Student: The target is a YetF domain-containing protein from Clostridium, possibly just one domain of it: MPIIYVLDGHVNKNALTTSGKNKYWIEHELKKHHINSIKDVLIAMIDTQGQFVYQLYDKNEKEKGAKK

The starting design is an antibody Fv: VH: QVQLVQSGGEVKKPGASVKVSCKASGYSFRLRYISWVRQAPGQGLEWMGWINPSSGKTNYEQKFQGRVTMTTDTSTGTAYMELRSLTSDDTAVYYCARALTAEDIGYRFGFLLVWGQGTTVTVSS VL: DIQLTQSPDSLAVSLGERATINCKSSQSLFDSKRGINYLAWYQQKPGQPPKLLIYWASQRYSGVPDRFSGSGSGTDFTLTISSLQAEDVAVYYCQQYLQDPLTFGGGTKVDIK

Computed backbone of the complex, before any changes:
């Protein structure tokens, strides 16, 4: 069963707890890929093969869709 | 963190059009599909279509083809749904909701994470 | 198009007891390559928009209490509330997202007995 740990810039706390992991584990996994903020992460997950896969937001998206 | 704020309720006569706005906040607008879902009084949820703000591409449910137009304004982070040729059967609460697609890793997530507060449209003569 | 049939249409459950809601799909929602089912569950309280509870048939969304669980695969799915609380009075919907058009079940109203 694949497991999503970060979705839309937010940690899924239920996924961490069910997997016996904590917030430091997910931060460490992201740091291995030079990702320093969870808010930059569209999705981060473990697939059925146990591979850590992720997608980030485009840098330009951080400047749009906010305010008025 | 992310909110979808919709325009206020409207009362319309049959044959008129309505255009509902849905303003997104936060990082998510460009890579997040916006679906529009309506709910008639006392009824269930009915999907109307989605728009991809990044490309402007849409996919409308067959029932609404030719009557609905979904658009976005990326400079303001706002999605719009216009429904034309209204009848009393179109009386409903209209919701916008965001779904994700993670195209770089080949995952589609058509579940709806964040919903707007809803816009009531009443069509009466 | 994929049709979703929920049962029952309504149910009344004593406070603290188990509530069970079923959703049957006209087609399999299972993706064998990815090991997931394209089914979500939503809770809708009066005057409010729906809120996501469960995705991939069994994964709780962030912040959803652990008394909510989803199970099933293929065409038959279940939402279970293990110990009904007063704040769980709502209408519950299943939704498939395997393919467009996205479709919802007809809803199940849950009340306290």
């Amino acid at each position: 069963m694949p497991i999503i740990y970060v979705l839309d810039g937010h940690v899924n706390k239920n996924a961490l707890t069910t997997s016996g992991k904590n917030k430091y584990w997910i931060e460490h996994e992201l740091k291995k890929h030079h990702i320093n903020s969870i808010k930059d992460v569209l999705i981060a997950m473990i697939d059925t093969q146990g591979q850590f896969v992720y997608q980030l937001y485009d840098k330009n998206e951080k400047e749009k869709g906010a305010k008025k | 963190q992310v909110q979808l704020v919709q325009s206020g309720g409207e009362v319309k006569k049959p044959g008129a059009s309505v255009k509902v706005s849905c303003k997104a906040s936060g990082y998510s607008f460009r890579l997040r599909y916006i679906s529009w879902v309506r709910q008639a009084p006392g009824q269930g949820l009915e999907w109307m279509g989605w728009i991809n703000p990044s490309s402007g591409k849409t996919n409308y449910e067959q029932k609404f083809q030719g009557r609905v137009t979904m658009t976005t304004d990326t400079s303001t982070g706002t999605a719009y749904m216009e429904l034309r040729s209204l009848t009393s059967d179109d009386t409903a609460v209209y919701y916008c909701a965001r779904a994700l697609t993670a195209e770089d890793i080949g995952y589609r997530f058509g579940f709806l994470l964040v919903w707007g507060q809803g816009t009531t449209v009443t069509v009466s003569s | 198009d994929i049709q979703l049939t929920q049962s029952p249409d309504s149910l009344a459950v004593s406070l603290g007891e188990r509530a069970t809601i079923n959703c049957k799909s006209s087609q399999s929602l299972f993706d064998s390559k990815r090991g997931i089912n394209y089914l979500a569950w939503y809770q809708q309280k009066p005057g409010q928009p729906p809120k996501l509870l469960i995705y991939w048939a069994s994964q709780r969304y962030s912040g959803v209490p652990d008394r909510f669980s989803g199970s099933g695969s293929g065409t038959d799915f279940t939402l279970t509330i293990s110990s009904l609380q007063a704040e769980d009075v709502a209408v519950y919907y299943c939704q498939q997202y395997l393919q467009d058009p996205l479709t919802f079940g007809g809803g199940t109203k849950v009340d306290i007995k």

How does it sit on the target?

Tutor: Every structure and outcome here comes from prediction, not measurement. H: and L: mark the antibody's heavy and light chains, each numbered sequentially; unprefixed residues are the target's.

CDR-H3 covers hydrophobic strand residues: H:L100, H:F111 and H:L113 gather around L7, H:I105 and H:F109 meet I43, and H:Y107 lies against M45. H:R98 forms a salt bridge with D8. In CDR-L2, L:W56 covers M1, P2, I4 and M45, while nearby backbone groups hydrogen-bond to N12 and N14.

Student: What does H:L113K/L:R34F do in round 1?

Tutor: Computed binding goes down, so the starting design remains the current lead. H:K113 gains a salt bridge with D8 but gives up the leucine's packing against L7, while L:34 only grazes the target either way. The new charge pair may not repay the lost hydrophobic contact.

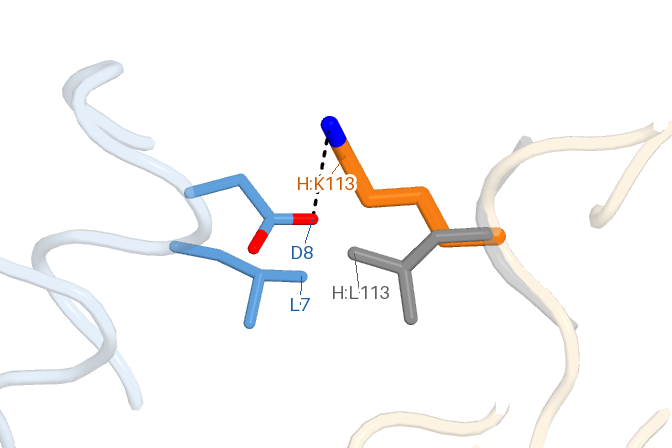
H:L113K near L7 and D8, with the old side chain gray, the new one orange and target residues blue. Only one of the repeated predictions is pictured each time, with dashes for its possible hydrogen bonds; a bond that most other predictions lack is treated as absent in the text.

Student: And H:G26S/H:R32K in round 2?

Tutor: Computed binding is about the same, and neither is kept. In CDR-H1, H:K32 turns a marginal contact with Y57 into packing and a hydrogen bond, and H:S26 has no lasting contact. Extra contacts need not bring a net gain.

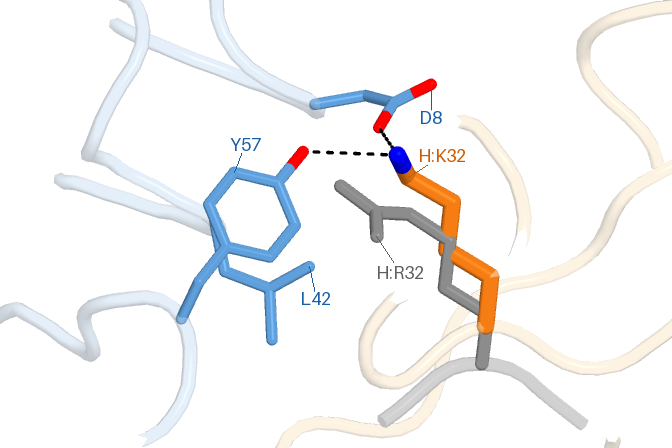
H:R32K with the target's D8, L42 and Y57.

Student: Round 3 tries H:F29A/H:F109N/L:S62A. What happens?

Tutor: It is computed to be roughly neutral, so the current lead stays. H:N109 loses the phenylalanine's packing on I4 and I43, L:A62 only brushes N12, and H:29 stays off the interface. The pose shifts, which may offset those losses.

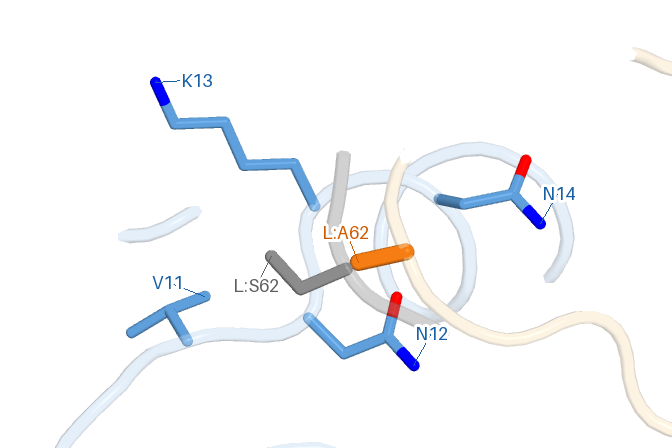
L:S62A beside target residues V11 through N14.

Student: What about round 4, H:L31N/L:R34N/L:R60L/L:Y61H?

Tutor: This design is predicted to bind more tightly and becomes the current lead. H:L31 hardly reached E61, whereas H:N31 rests against L42 and Y57 and hydrogen-bonds to the D58 backbone, which H:R30 now bonds to as well. The mutated light-chain positions keep their contacts, and L:Q59 gains a bond to the I4 backbone. An amide plausibly suits the polar loop backbone better than leucine, but no mutation is tested alone.

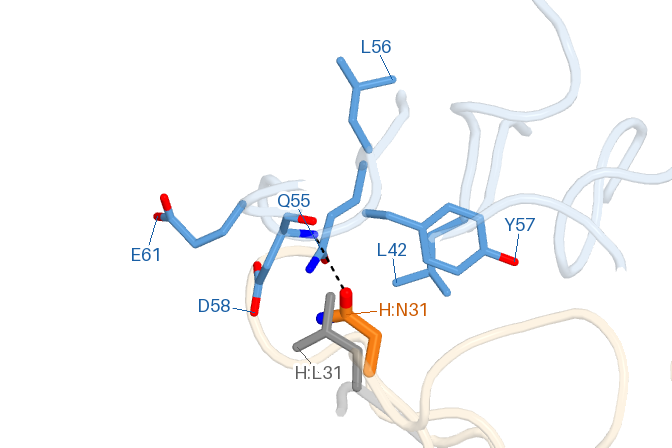
H:L31N among target residues including L42, Y57, D58 and E61.

Student: How does H:D104K/H:F109L/H:L112F fare in round 5?

Tutor: Computed binding goes up, and all three CDR-H3 mutations carry forward. H:K104 still lies against Q55 but loses a backbone hydrogen bond, H:L109 keeps the I43 contact, and H:112 remains without a stable target partner. These contacts do not explain the gain.

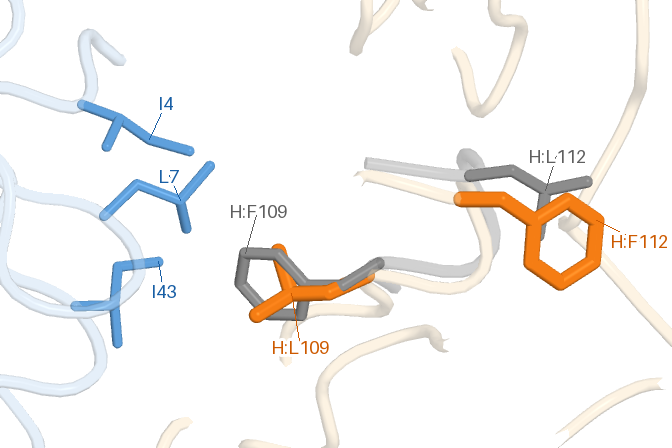
H:F109L/H:L112F with the target's I4, L7 and I43.

Student: And round 6, H:N52K/H:T101D?

Tutor: The pair is computed to be favorable and joins the current lead. H:T101 only skimmed L42 and Q55, while H:D101 hydrogen-bonds to Q55 through its own backbone. H:52, in CDR-H2, holds no target contact either way, but H:R30 settles against D58 and K59 and bonds to the K59 backbone. The benefit may therefore come indirectly, through loop positioning.

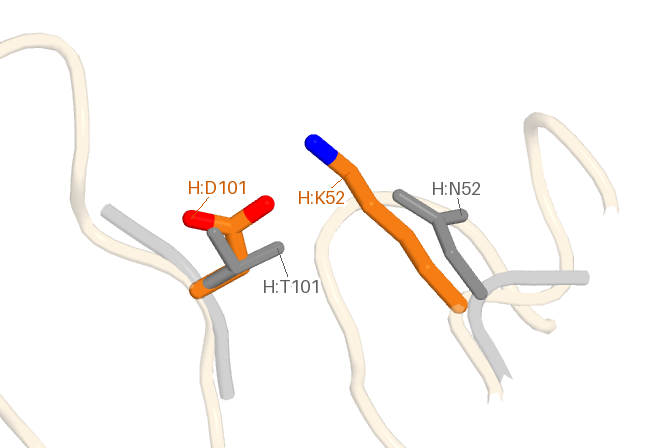
H:T101D/H:N52K, with no target residue near enough to draw.

Student: Round 7 brings H:R32Y/H:Y107H/H:F111D. What follows?

Tutor: Computed binding goes down sharply, and the set is dropped. In the current lead, H:R32 engages D8 and Y57, H:Y107 covers M45, and H:F111 covers L7. The variant cannot be placed reliably, so its contacts are unknown. Putting a charged aspartate beside hydrophobic L7 is one plausible cost.

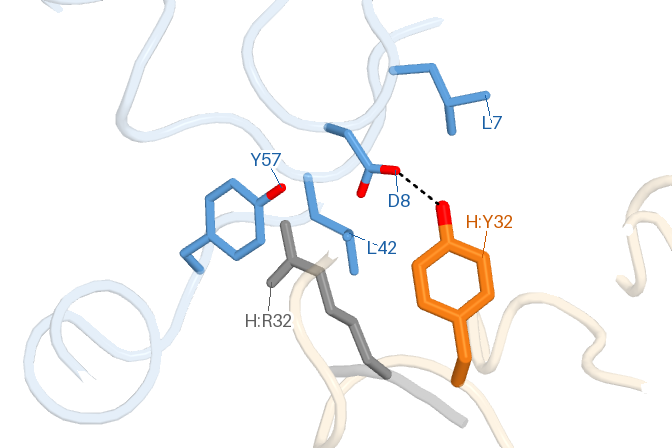
H:R32Y with the target's L7, D8, L42 and Y57.

Student: What comes of H:N31S/H:R32S/H:E103K/L:L60R in round 8?

Tutor: Computed binding hardly moves, and the current lead stands. H:S31 trades L42, Y57 and D58 for a backbone bond to E61, and H:S32 lets go of D8 and Y57. H:103 stays peripheral, and L:60 keeps its backbone bond to N12. The H:R32 salt bridge thus looks dispensable here.

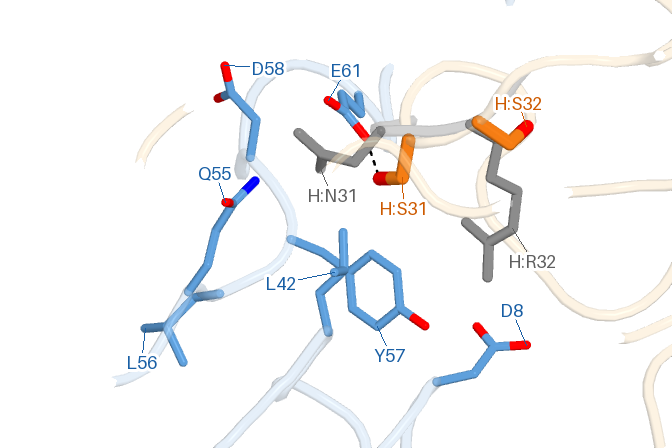
H:N31S/H:R32S with target residues including D8, Y57, D58 and E61.

Student: And H:N31S/L:G35K in round 9?

Tutor: It is predicted to bind about as tightly, and is not adopted. H:S31 keeps Y57 and hydrogen-bonds to E61 instead of D58, while H:R30 loses K59. In CDR-L1, L:K35 reaches T48, which glycine scarcely touched. The target loop around D58 seems to accept alternative polar contacts.

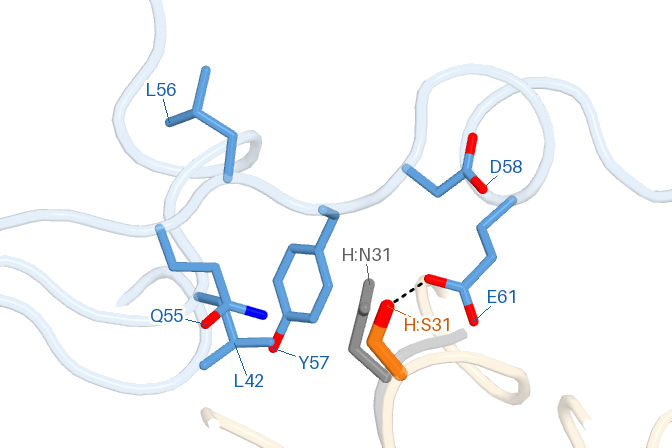
H:N31S near target residues including Y57, D58 and E61.

Student: Round 10 is H:S28G/H:E103P/L:G35K. How does it compare?

Tutor: Computed binding stays about level, leaving the current lead in place. H:28 remains off the interface and H:103 at the fringe of Q55. L:K35 again meets T48, and H:Y107 adds P2, D47 and T48, but H:K104 loses a salt bridge it has with D58 in the current lead. Gains and losses may cancel.

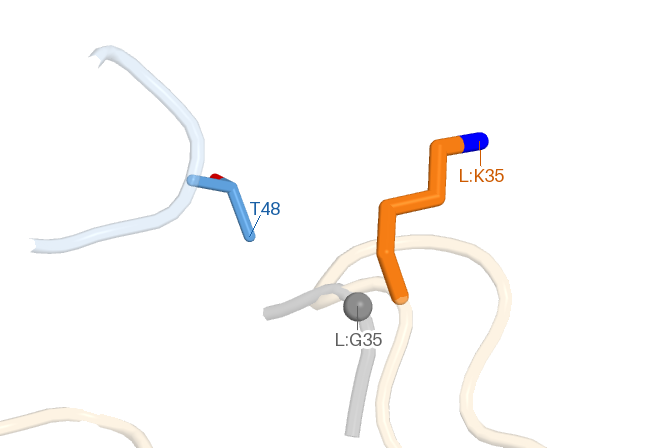
L:G35K beside the target's T48.

Student: What about just H:E103P/L:G35K, in round 11?

Tutor: That is also computed to be about neutral, and is not kept. H:P103 and L:K35 only graze Q55 and T48, respectively. H:Y107 makes the same additions, while H:R30 loses K59. Comparison with round 10 suggests H:S28G matters little.

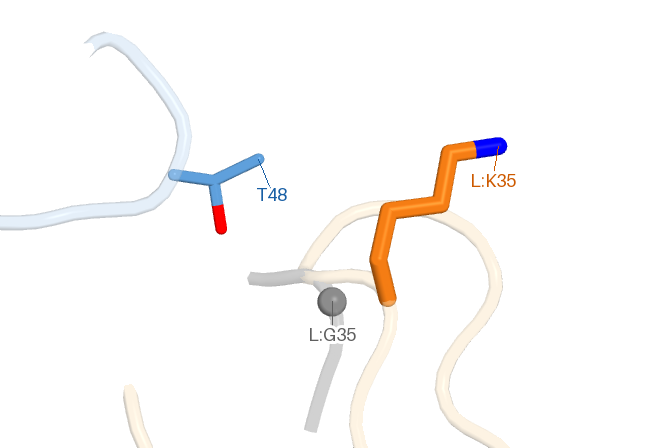
L:G35K with target residue T48.

Student: What does H:R30G/H:L100R do in round 12?

Tutor: The design is predicted to bind far more weakly and is discarded. Glycine removes H:R30's packing and hydrogen bonds at D58 and K59. H:R100 keeps L42 but leaves L7 and forms a salt bridge with D8, as H:R32 loses its own. This echoes round 1's exchange of hydrophobic packing for charge, although either mutation could be responsible.

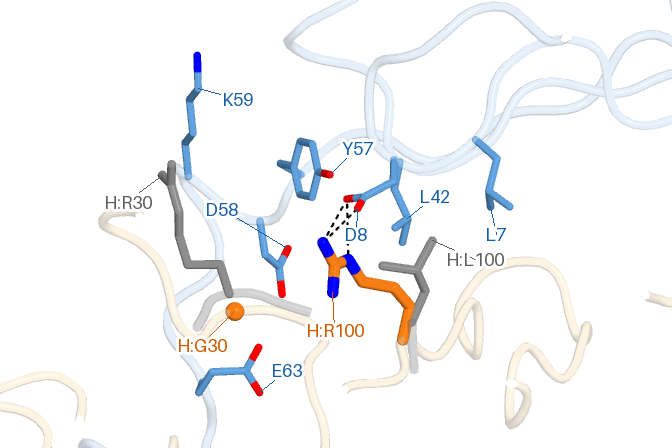
H:L100R/H:R30G with target residues including L7, D8, L42, D58 and K59.

Student: And round 13, H:K104W/L:G35Y/L:I36W?

Tutor: The set is computed to be unfavorable, so the current lead holds. H:W104 gains a backbone bond to Q55 but cannot replace the lysine's salt bridge with D58. L:Y35 now leans on T48, and L:W36 adds M45 to its P2 contact, while L:W56 loses P2. The lost charge or crowding by the large rings may outweigh the added packing.

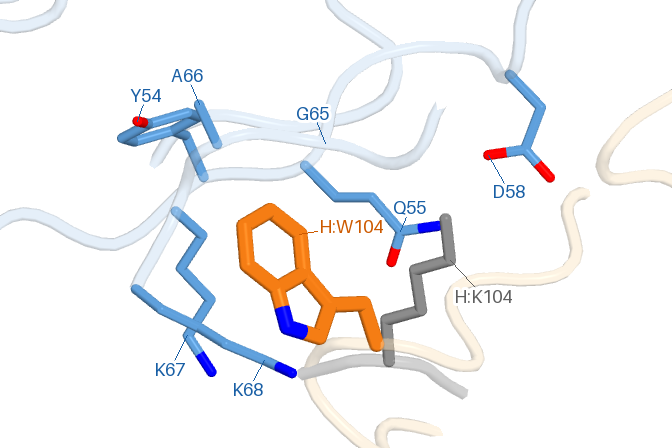
H:K104W with target residues including Y54, Q55 and D58.

Student: How about H:L100P/H:K104L/H:L113I/L:N34Y in round 14?

Tutor: Computed binding goes down, and none carries forward. H:P100 barely reaches L7 and L42, where leucine sat snugly, and H:L104 keeps Q55 but lacks the D58 salt bridge. H:I113 retains L7 and D8, and L:34 stays marginal. The changes at H:100 and H:104 are the likelier causes.

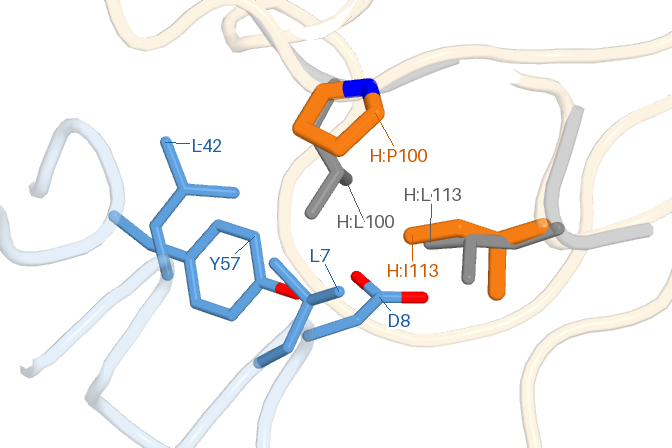
H:L100P/H:L113I with the target's L7, D8, L42 and Y57.

Student: Round 15 tries H:D101N/H:L109M/H:F111V/L:G35D. What is the result?

Tutor: It is predicted to bind more weakly and is set aside. H:N101 preserves the backbone bond to Q55, H:M109 adds I4 and L7 to I43, and L:D35 remains peripheral. The smaller H:V111, however, no longer reaches L7. Together with round 7, this suggests that H:111 needs hydrophobic bulk.

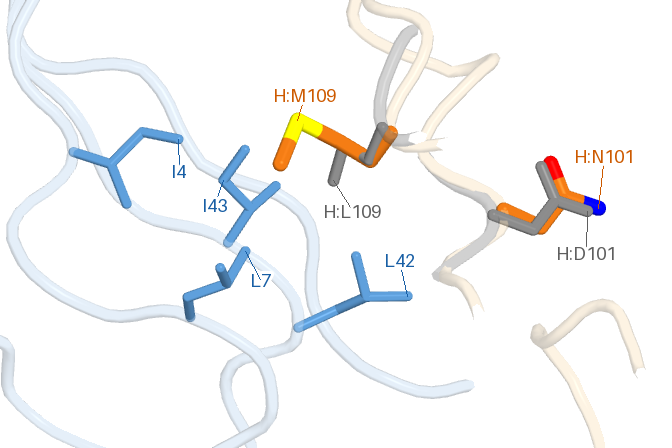
H:L109M/H:D101N with the target's I4, L7, L42 and I43.

Student: And H:R32V/H:R108P/H:L113I/L:H61Y in round 16?

Tutor: Computed binding is essentially unchanged, so the current lead remains. H:V32 gives up D8 and Y57, but H:R98 gains a hydrogen bond to Y57, perhaps compensating. H:I113 loses D8 yet still covers L7, while H:108 and L:61 make little or no contact before or after.

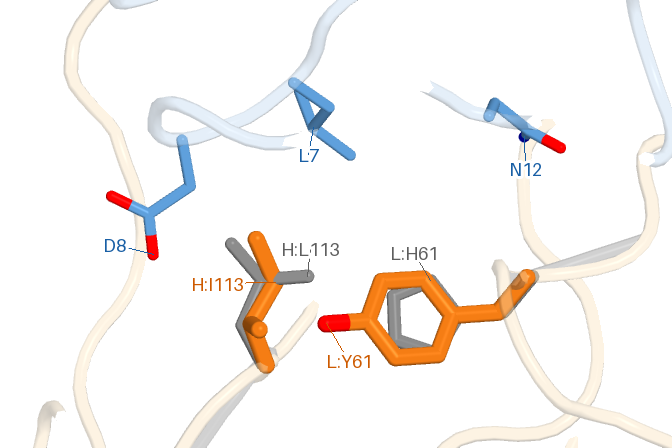
H:L113I/L:H61Y with the target's L7, D8 and N12.

Student: Which design is best overall?

Tutor: The one from round 6, which also carries the mutations of rounds 4 and 5. It has a confidently modelled interface and is predicted to bind far more tightly than the start: VH: QVQLVQSGGEVKKPGASVKVSCKASGYSFRNRYISWVRQAPGQGLEWMGWIKPSSGKTNYEQKFQGRVTMTTDTSTGTAYMELRSLTSDDTAVYYCARALDAEKIGYRLGFFLVWGQGTTVTVSS VL: DIQLTQSPDSLAVSLGERATINCKSSQSLFDSKNGINYLAWYQQKPGQPPKLLIYWASQLHSGVPDRFSGSGSGTDFTLTISSLQAEDVAVYYCQQYLQDPLTFGGGTKVDIK

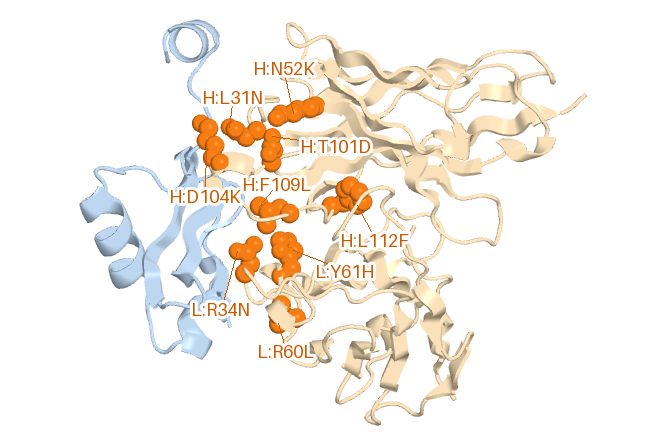
The final complex, with the target pale blue, the binder pale orange and side chains that differ from the start as orange spheres.

Student: So what does this target want from a binder?

Tutor: The predictions favor hydrophobic cover for its strands: leucine at H:100, phenylalanine at H:111 and leucine or isoleucine at H:113 around L7, with H:I105 and H:L109 on I43. The aromatics H:Y107, L:Y55 and L:W56 extend that cover across I4 and M45.

Around this core they favor polar partners: H:R98 for D8, and H:R30, a small hydrogen-bonding residue at H:31 and lysine at H:104 for the loop around D58. H:D101 and L:L60 contribute backbone bonds, while H:32 and H:103 appear tolerant of change.

They argue against trading L7 packing for a charge, shrinking H:100 or H:111, stripping the side chain from H:30, and combining a hydrophobic H:104 with bulky aromatics in CDR-L1. Because the mutations come in groups, each of these preferences remains an inference.